The target is a PqqD family protein from the Terrabacteria group, possibly a single domain of it. Its site consists of exposed strands, the loops beside them and neighbouring helices.

Target sequence: MKIKEGFVLREIAGKAVVIAVGEASKTFHGMINLNSAGKDIWQGVADGLNEDEIAKRLTEIYEVDLETAKEDTHRLVQKMYEAGVVEG

Starting minibinder: SNMSKEELLEIAKKAMQILNKILGELFDELDRLEEENGGKESKEIKEKKKKIKKLISFMMKEFGKILVKEMNTDEEELEEAIEQTKKLLQ

The two are predicted to dock like this:
Amino acid sequence: MKIKEGFVLREIAGKAVVIAVGEASKTFHGMINLNSAGKDIWQGVADGLNEDEIAKRLTEIYEVDLETAKEDTHRLVQKMYEAGVVEG
Amino acid sequence: SNMSKEELLEIAKKAMQILNKILGELFDELDRLEEENGGKESKEIKEKKKKIKKLISFMMKEFGKILVKEMNTDEEELEEAIEQTKKLLQ
């Protein structure tokens, strides 16, 4: 899985948003808000990690067990697929 | 207006497409200014940040219920984010 071209993560005032630019803006007509964990999961996908690798990274950043991190990662990745921002 | 709901949605999508492009350009300009200034704050950087915050707040206010997707959050968090952005822009 990977982020589709033209979806970029930007941060301002402690908030993370994803915006569509270029050709992606012609088919994606919204904006995505992310919390802290959502930002880290997004970046993991952008870095080419799979869900298990992302979940492991979350346990290194947060005081969270691996099973919880896997559940959170899977839930967000499914939302990313549903929003049409990831492929593969 | 006597426009159909479908016509109004298409206009909103086109408006959001334009706003997303403008927002992206503002962020790119901010990155350039910060790089040129060595990461230090300046009056121009502050003003660009204000423009970006105002544009995000406008987009959330006008389109938040129909075109903004919250990830890892529900609609209540969207409403909270809009309120927080309004406070930052005041």

The binder's first helix runs from target H29 to target R10, its second covers target I12 and M31, and the following loop pairs with the backbone of target M31 and N33. Every structure and every effect on binding here is a computational judgement, with nothing measured. Each candidate is made from, and compared with, the best design so far. Substitutions always name binder residues.

## Candidate 1

K14E+I66G changes a first-helix residue and a loop residue, neither in steady contact with the target. The pair is a predicted gain for binding and is carried forward. The new residues make no steady contact either, though binder N20 and I56 now reach target I19 and V17. Glycine may let the loop settle differently, but neither substitution is tested alone.

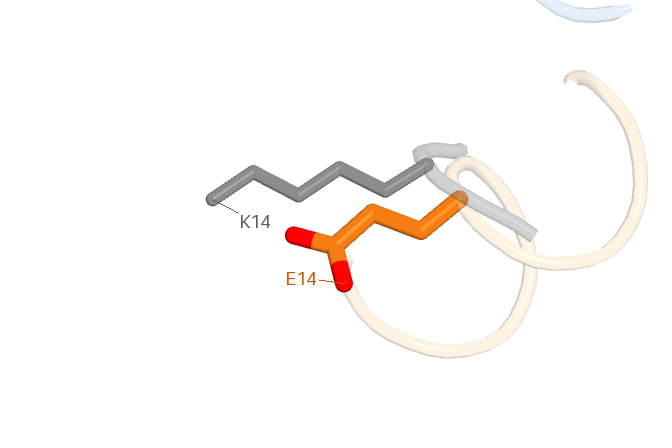
K14E, with no target residue close enough to draw; close-ups show old side chains in gray, new ones in orange and target residues in blue. In every panel, a dashed line is a polar contact in that particular model; the text goes by what most predictions agree on, which may be fewer bonds.

## Candidate 2

Q17T replaces a first-helix glutamine that lies against target S25 and hydrogen-bonds to its backbone. It renders the binder neither more nor less potent in the prediction and is not kept. Threonine only grazes target S25 and H29, suggesting that the hydrogen bond contributes little.

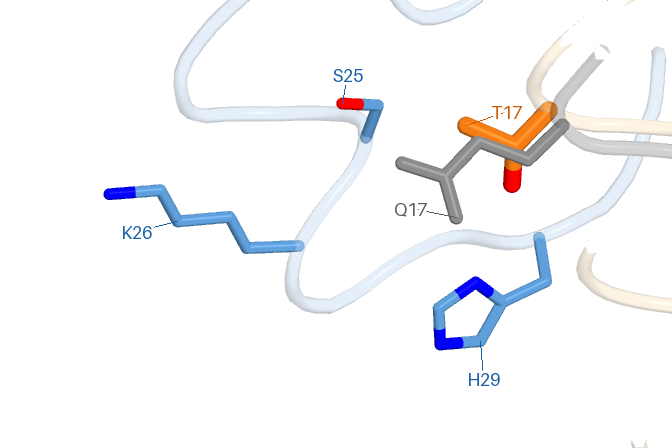
Q17T with target S25, K26 and H29.

## Candidate 3

K53Y+N72Y replaces a second-helix lysine touching target I12 and A13, and a loop asparagine hydrogen-bonded to the backbone of target N35. This variant is predicted to bind about as tightly as the best design so far and is set aside. Binder Y53 retains only target A13, while binder Y72 reaches target A37, G38, D72 and L76. Losses elsewhere, including a backbone hydrogen bond from binder F27 to target R10, may offset the added surface.

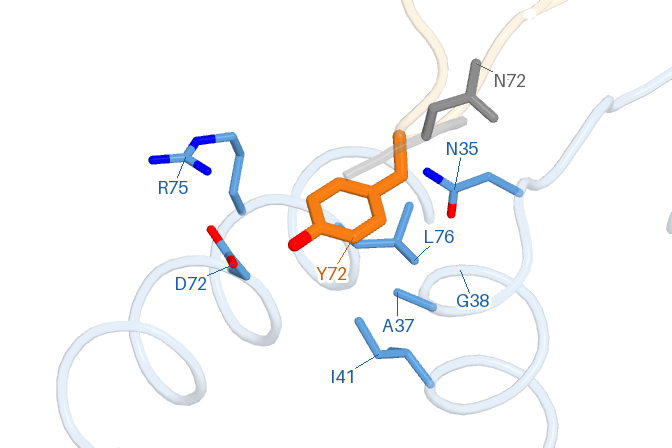
N72Y with target N35, A37, G38, D72 and L76.

## Candidate 4

L23H+V68S replaces a first-helix leucine that brushes target I19 and M31, and a loop valine resting on target M31. It leaves the predicted hold much looser and is discarded. No reliable bound arrangement emerges. Both changes put polar groups beside a hydrophobic patch, where burying them is probably costly.

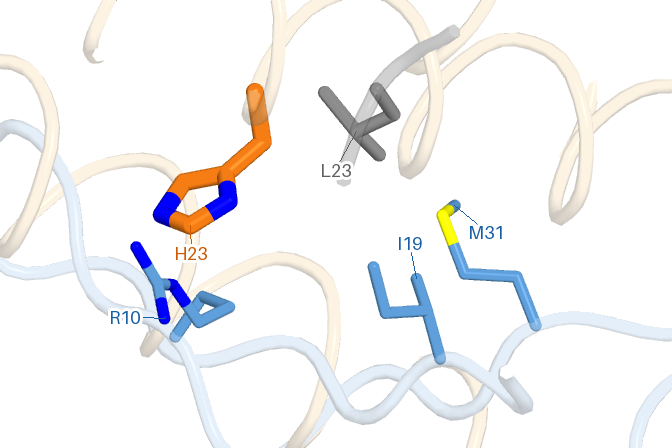
L23H laid onto the earlier pose, with target R10, I19 and M31.

## Candidate 5

G24N adds a side chain where the first helix only skims target I19. If it is introduced, binding is predicted to improve, so it is carried forward. Asparagine hydrogen-bonds to target R10 and lies against target I19 and V21. It likely fills a gap while giving the arginine a polar partner.

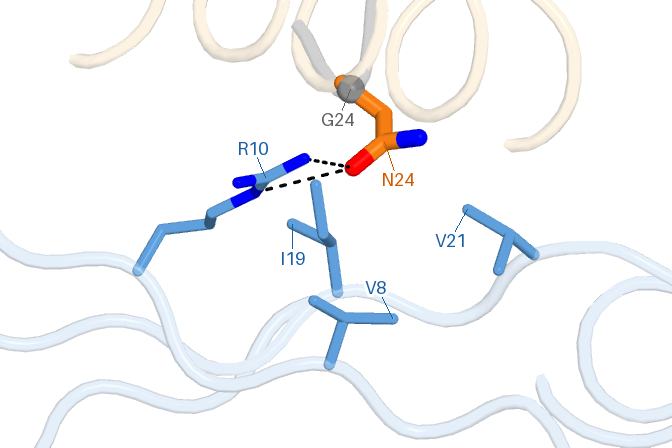
G24N with target V8, R10, I19 and V21.

## Candidate 6

Q17I+K65D+L67F+E70L changes the glutamine beside target S25 and three loop residues. Binder K65 has no steady partner, L67 pairs with the backbone of target M31, and E70 hydrogen-bonds to target N33. The set is a predicted gain for binding and is carried forward.

The pose shifts. Binder F67 settles among target I32, L76, K79, M80 and A83, roughly where binder M71 lay, and binder K69 loses its backbone pairing. Binder D65 hydrogen-bonds to the backbone of target N33, binder I17 touches target S25 and H29, and binder L70 grazes target H29. Burying an aromatic ring in a largely hydrophobic pocket is a plausible benefit, though this candidate cannot apportion credit.

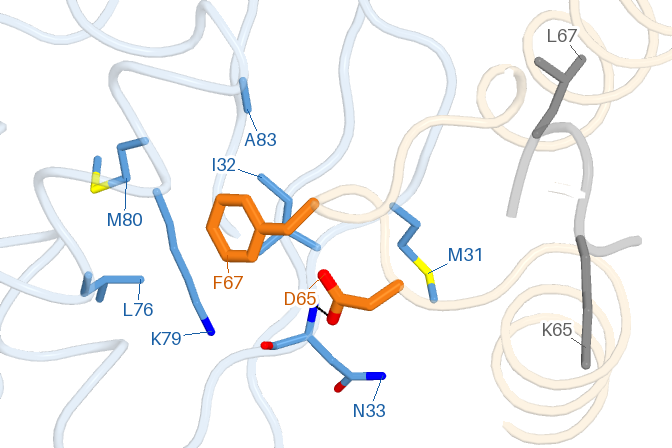
L67F and K65D, with the old binder laid onto the new pose, beside target I32, N33, L76, K79, M80 and A83.

## Candidate 7

F27W+K53D+D65V+G66L alters binder F27, which covers target R10, I12, V17 and I19, and binder K53, beside target I12. It also replaces the loop residues bonded to the backbone of target N33 and M31. It renders the binder far less potent in the prediction and is dropped. The complex cannot be modelled with confidence. Crowding by tryptophan or a disrupted loop could each be responsible.

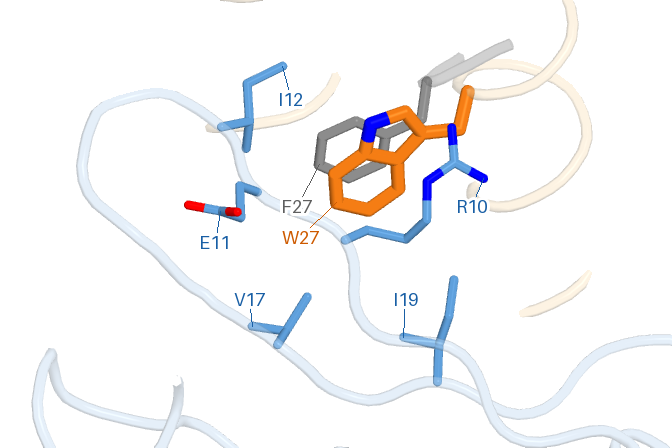
F27W with target R10, I12, V17 and I19.

## Candidate 8

D28Q+I56V replaces a first-helix aspartate salt-bridged to target R10, and a second-helix isoleucine touching target V17 and M31. The variant is predicted to bind much more loosely and is not kept. Valine retains both partners, but glutamine has none, and binder N24 also releases target R10. Losing the charge pair is the likelier cause, though it is not isolated.

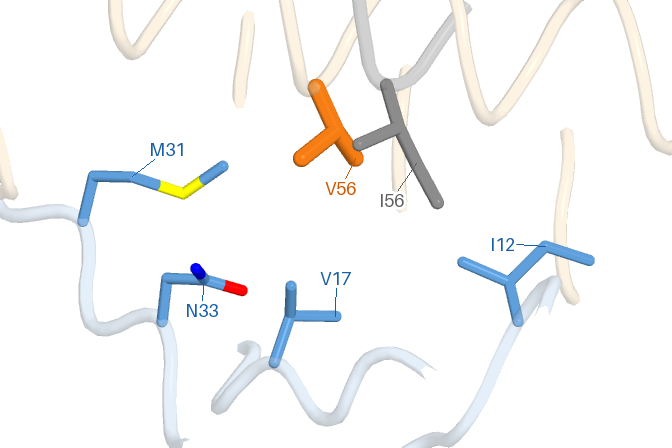
I56V with target I12, V17, M31 and N33.

## Candidate 9

M3L changes a residue near the binder's N-terminus with no steady target contact. It leaves the predicted hold much looser and is discarded. Leucine makes no contact either, yet binder N20 loses target I19 and binder D65 loses target N33. The contacts do not explain how so remote a change does this.

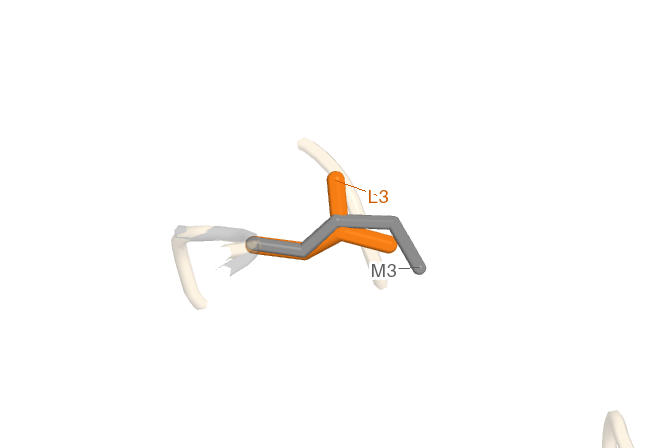
M3L, with the old binder laid onto the new pose and no target residue close enough to draw.

## Candidate 10

D31E+F67L lengthens a first-helix acid paired with target R10 and replaces the ring in the pocket by target I32 and M80. With both introduced, binding is predicted to weaken greatly, and the pair is dropped. Glutamate preserves the salt bridge, but leucine leaves the pocket and merely brushes target H29. Binder G66 also loses its backbone pairing with target M31, which points suspicion toward the loop.

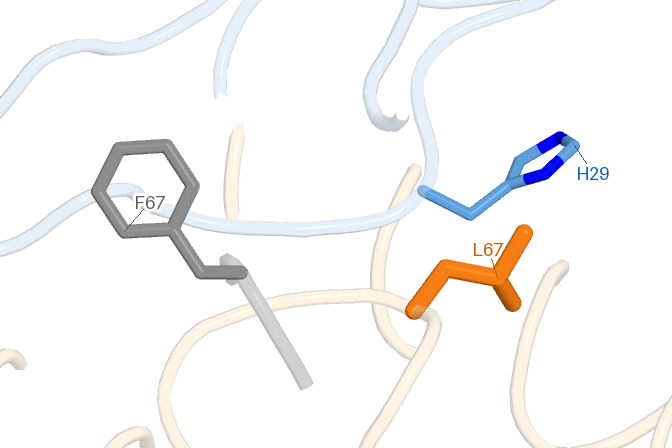
F67L, with the old binder laid onto the new pose, beside target H29.

## Candidate 11

N20S+L23A+F67L+L70I shrinks binder N20, which touches target I19 and bonds to the backbone of target G30, and binder L23, which touches target I19 and M31. It also changes the pocket ring and the leucine grazing target H29. The set is a large predicted loss for binding and is not kept. Serine and alanine scarcely reach the target, isoleucine has no steady partner, and binder L67 pairs with the backbone of target H29. Packing seems to thin in both helix and loop.

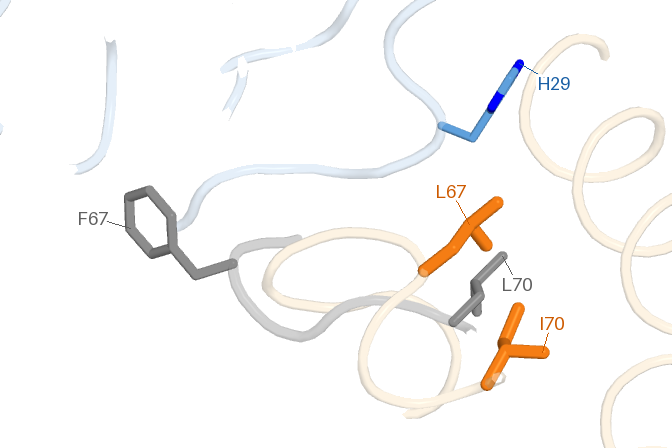
F67L and L70I, with the old binder laid onto the new pose, beside target H29.

## Candidate 12

M16K+F27M+I52E+F67Y changes binder M16, against target H29 and G30, binder F27 and I52, both against target I12, and the pocket ring. It renders the binder far less potent in the prediction and is discarded. No dependable pose is found. Placing charges at hydrophobic contacts is a plausible cause, but either ring change could contribute.

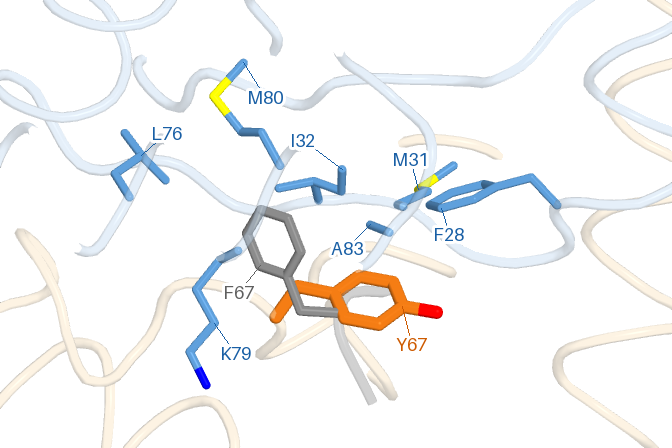
F67Y with target I32, L76, K79, M80 and A83.

## Candidate 13

F67L alone replaces the ring held by target I32, L76, K79, M80 and A83. The variant is predicted to bind much more loosely and is dropped. Leucine moves to target H29, and a new salt bridge from binder D65 to target K79 does not compensate. This isolates position 67: hydrophobicity alone seems insufficient, and the larger, flat ring probably anchors the loop.

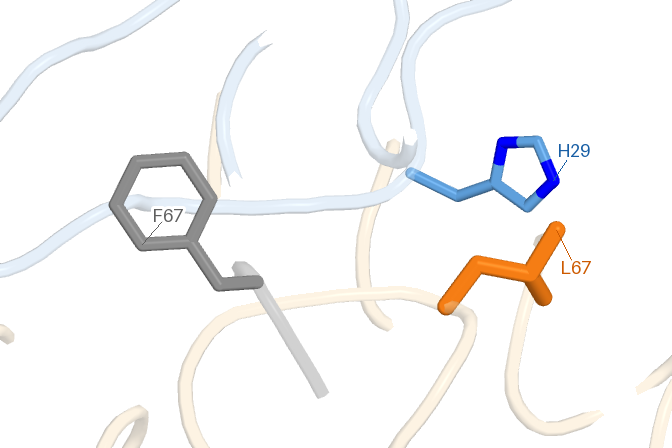
F67L, with the old binder laid onto the new pose, beside target H29.

## Candidate 14

K53E+F67Y reverses the charge beside target I12 and adds a hydroxyl to the pocket ring. It leaves the predicted hold much looser and is not kept. Glutamate touches target A13 instead, and tyrosine lies outside the pocket, against target H29. The pocket may not accommodate a hydroxyl, although the charge reversal clouds that reading.

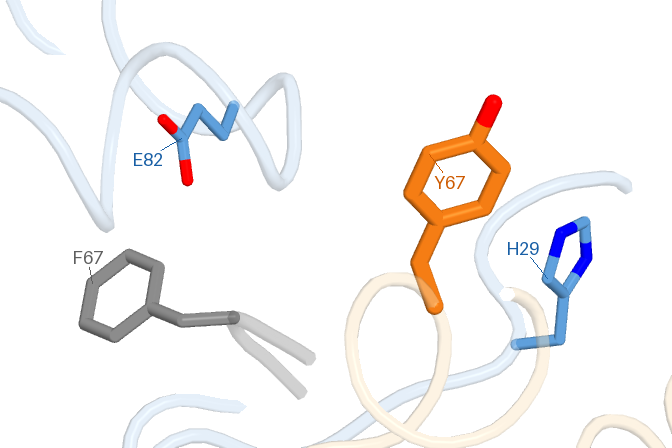
F67Y, with the old binder laid onto the new pose, beside target H29 and E82.

## Candidate 15

K53I replaces the lysine lying along target I12. If it is introduced, binding is predicted to weaken sharply, so it is discarded. Isoleucine touches target I12 and A13, but binder L23 loses target I19 and M31. A branched side chain may nudge the helices out of place. Lysine need not be essential, since tyrosine was tolerated alongside N72Y in an earlier design.

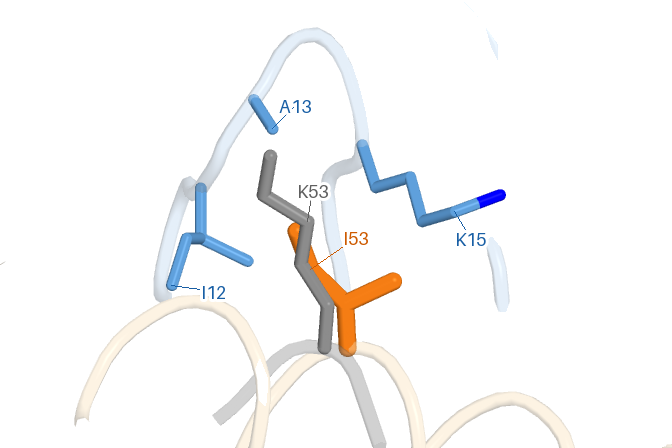
K53I with target I12, A13 and K15.

## Candidate 16

F27V+K69F shrinks the ring covering target R10, I12, V17 and I19, and replaces a loop lysine just touching target E82. The pair is a large predicted loss for binding and is dropped. Its placement on the target is unreliable. Valine probably cannot span that surface, though the loop change may also matter.

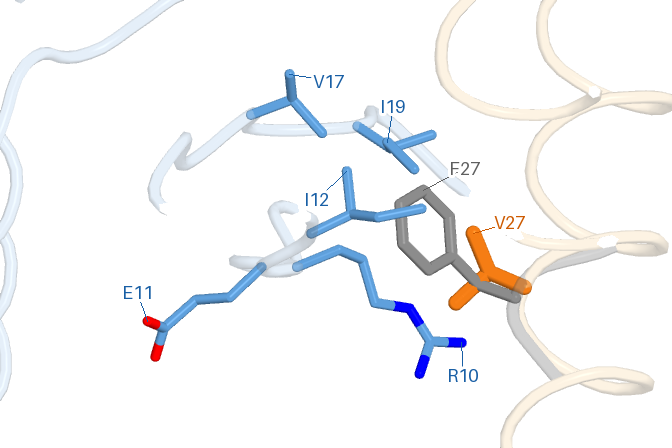
F27V laid onto the earlier pose, with target R10, I12, V17 and I19.

## Candidate 17

I18K changes a first-helix residue with no steady target contact. It renders the binder far less potent in the prediction and is not kept. Lysine has no partner either, but binder N20 loses target I19 and G30, and binder L23 loses target I19. The isoleucine may support the binder's own fold, which these contacts cannot confirm.

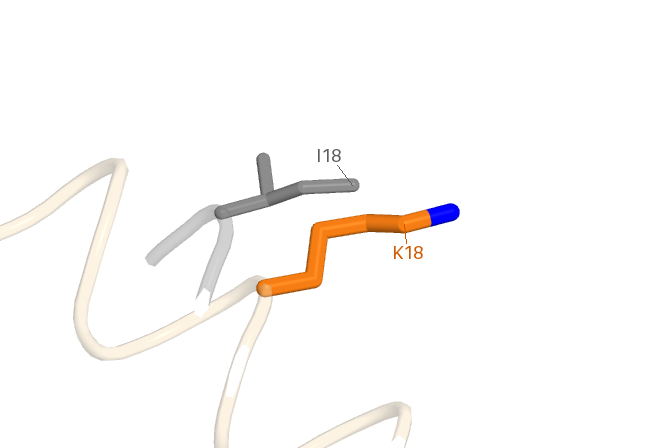
I18K, with no target residue close enough to draw.

## Candidate 18

I17T+I52Y+F67V+K69H changes the residues facing target S25 and H29, target I12, the pocket and target E82, respectively. The variant is predicted to bind much more loosely and is discarded. No trustworthy complex results. Given the result for leucine, a still smaller valine at 67 is a likely contributor.

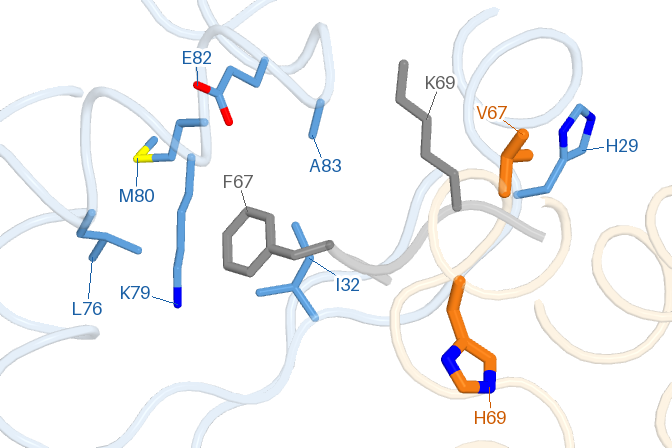
F67V and K69H laid onto the earlier pose, with target I32, L76, K79, M80, E82 and A83.

## Candidate 19

M71E replaces a loop methionine that no longer touches the target steadily. It leaves the predicted hold tighter and is carried forward. Glutamate also has no steady partner, while binder N20 gains a hydrogen bond to the backbone of target A20 and binder I17 loses target H29. An exposed position may simply suit a charged residue better, but the contacts give no direct explanation.

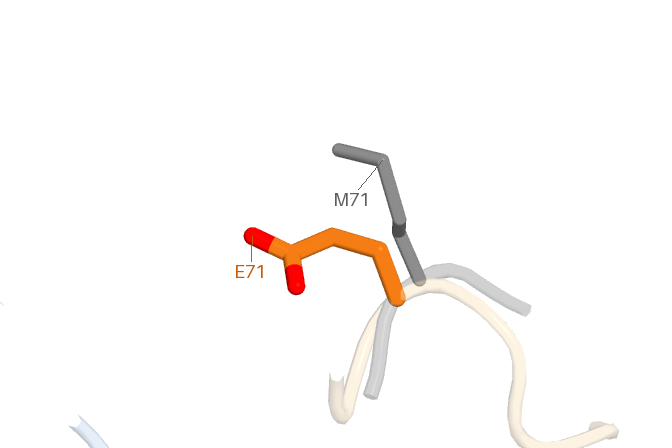
M71E, with no target residue close enough to draw.

## The resulting design

Candidate 19 is the overall best, carrying K14E+Q17I+G24N+K65D+I66G+L67F+E70L+M71E. It is predicted to bind far better than the start, with a confidently modelled interface.

Final sequence: SNMSKEELLEIAKEAMIILNKILNELFDELDRLEEENGGKESKEIKEKKKKIKKLISFMMKEFGDGFVKLENTDEEELEEAIEQTKKLLQ

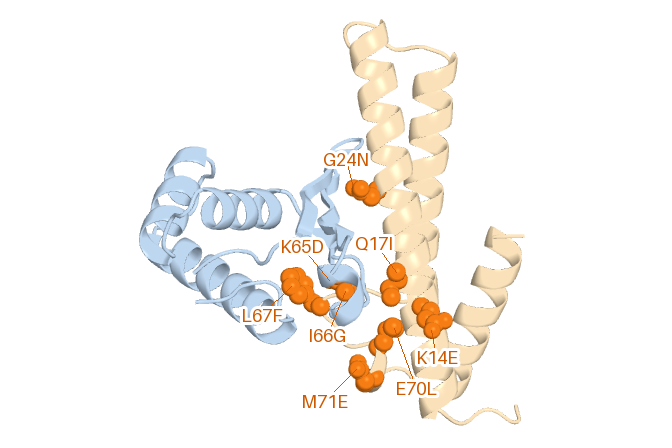
The final complex, with the target pale blue, the binder pale orange and side chains that differ from the start as orange spheres.

## What this target wants

The predictions favor phenylalanine at binder position 67, filling the pocket of target I32, L76, K79, M80 and A83. Binder D65 and G66 hold the adjoining loop against the backbone of target N33 and M31. They also favor hydrophobic cover over target I12, V17, I19 and M31, supplied by binder L23, F27, I52, I56, M59 and M60, although none of these is varied alone.

Around that core, the favored side chains are polar: acids at binder 28 and 31 and asparagine at 24 for target R10, and asparagine at 20 for the backbone of target A20 and G30. Glutamate suits binder 71 once it is off the interface.

The predictions disfavor leucine at binder 67, isoleucine at 53, and combinations that replace either phenylalanine, make the hydrophobic cover polar or neutralize binder D28. Even positions without target contact need care, as the large predicted losses from M3L and I18K show.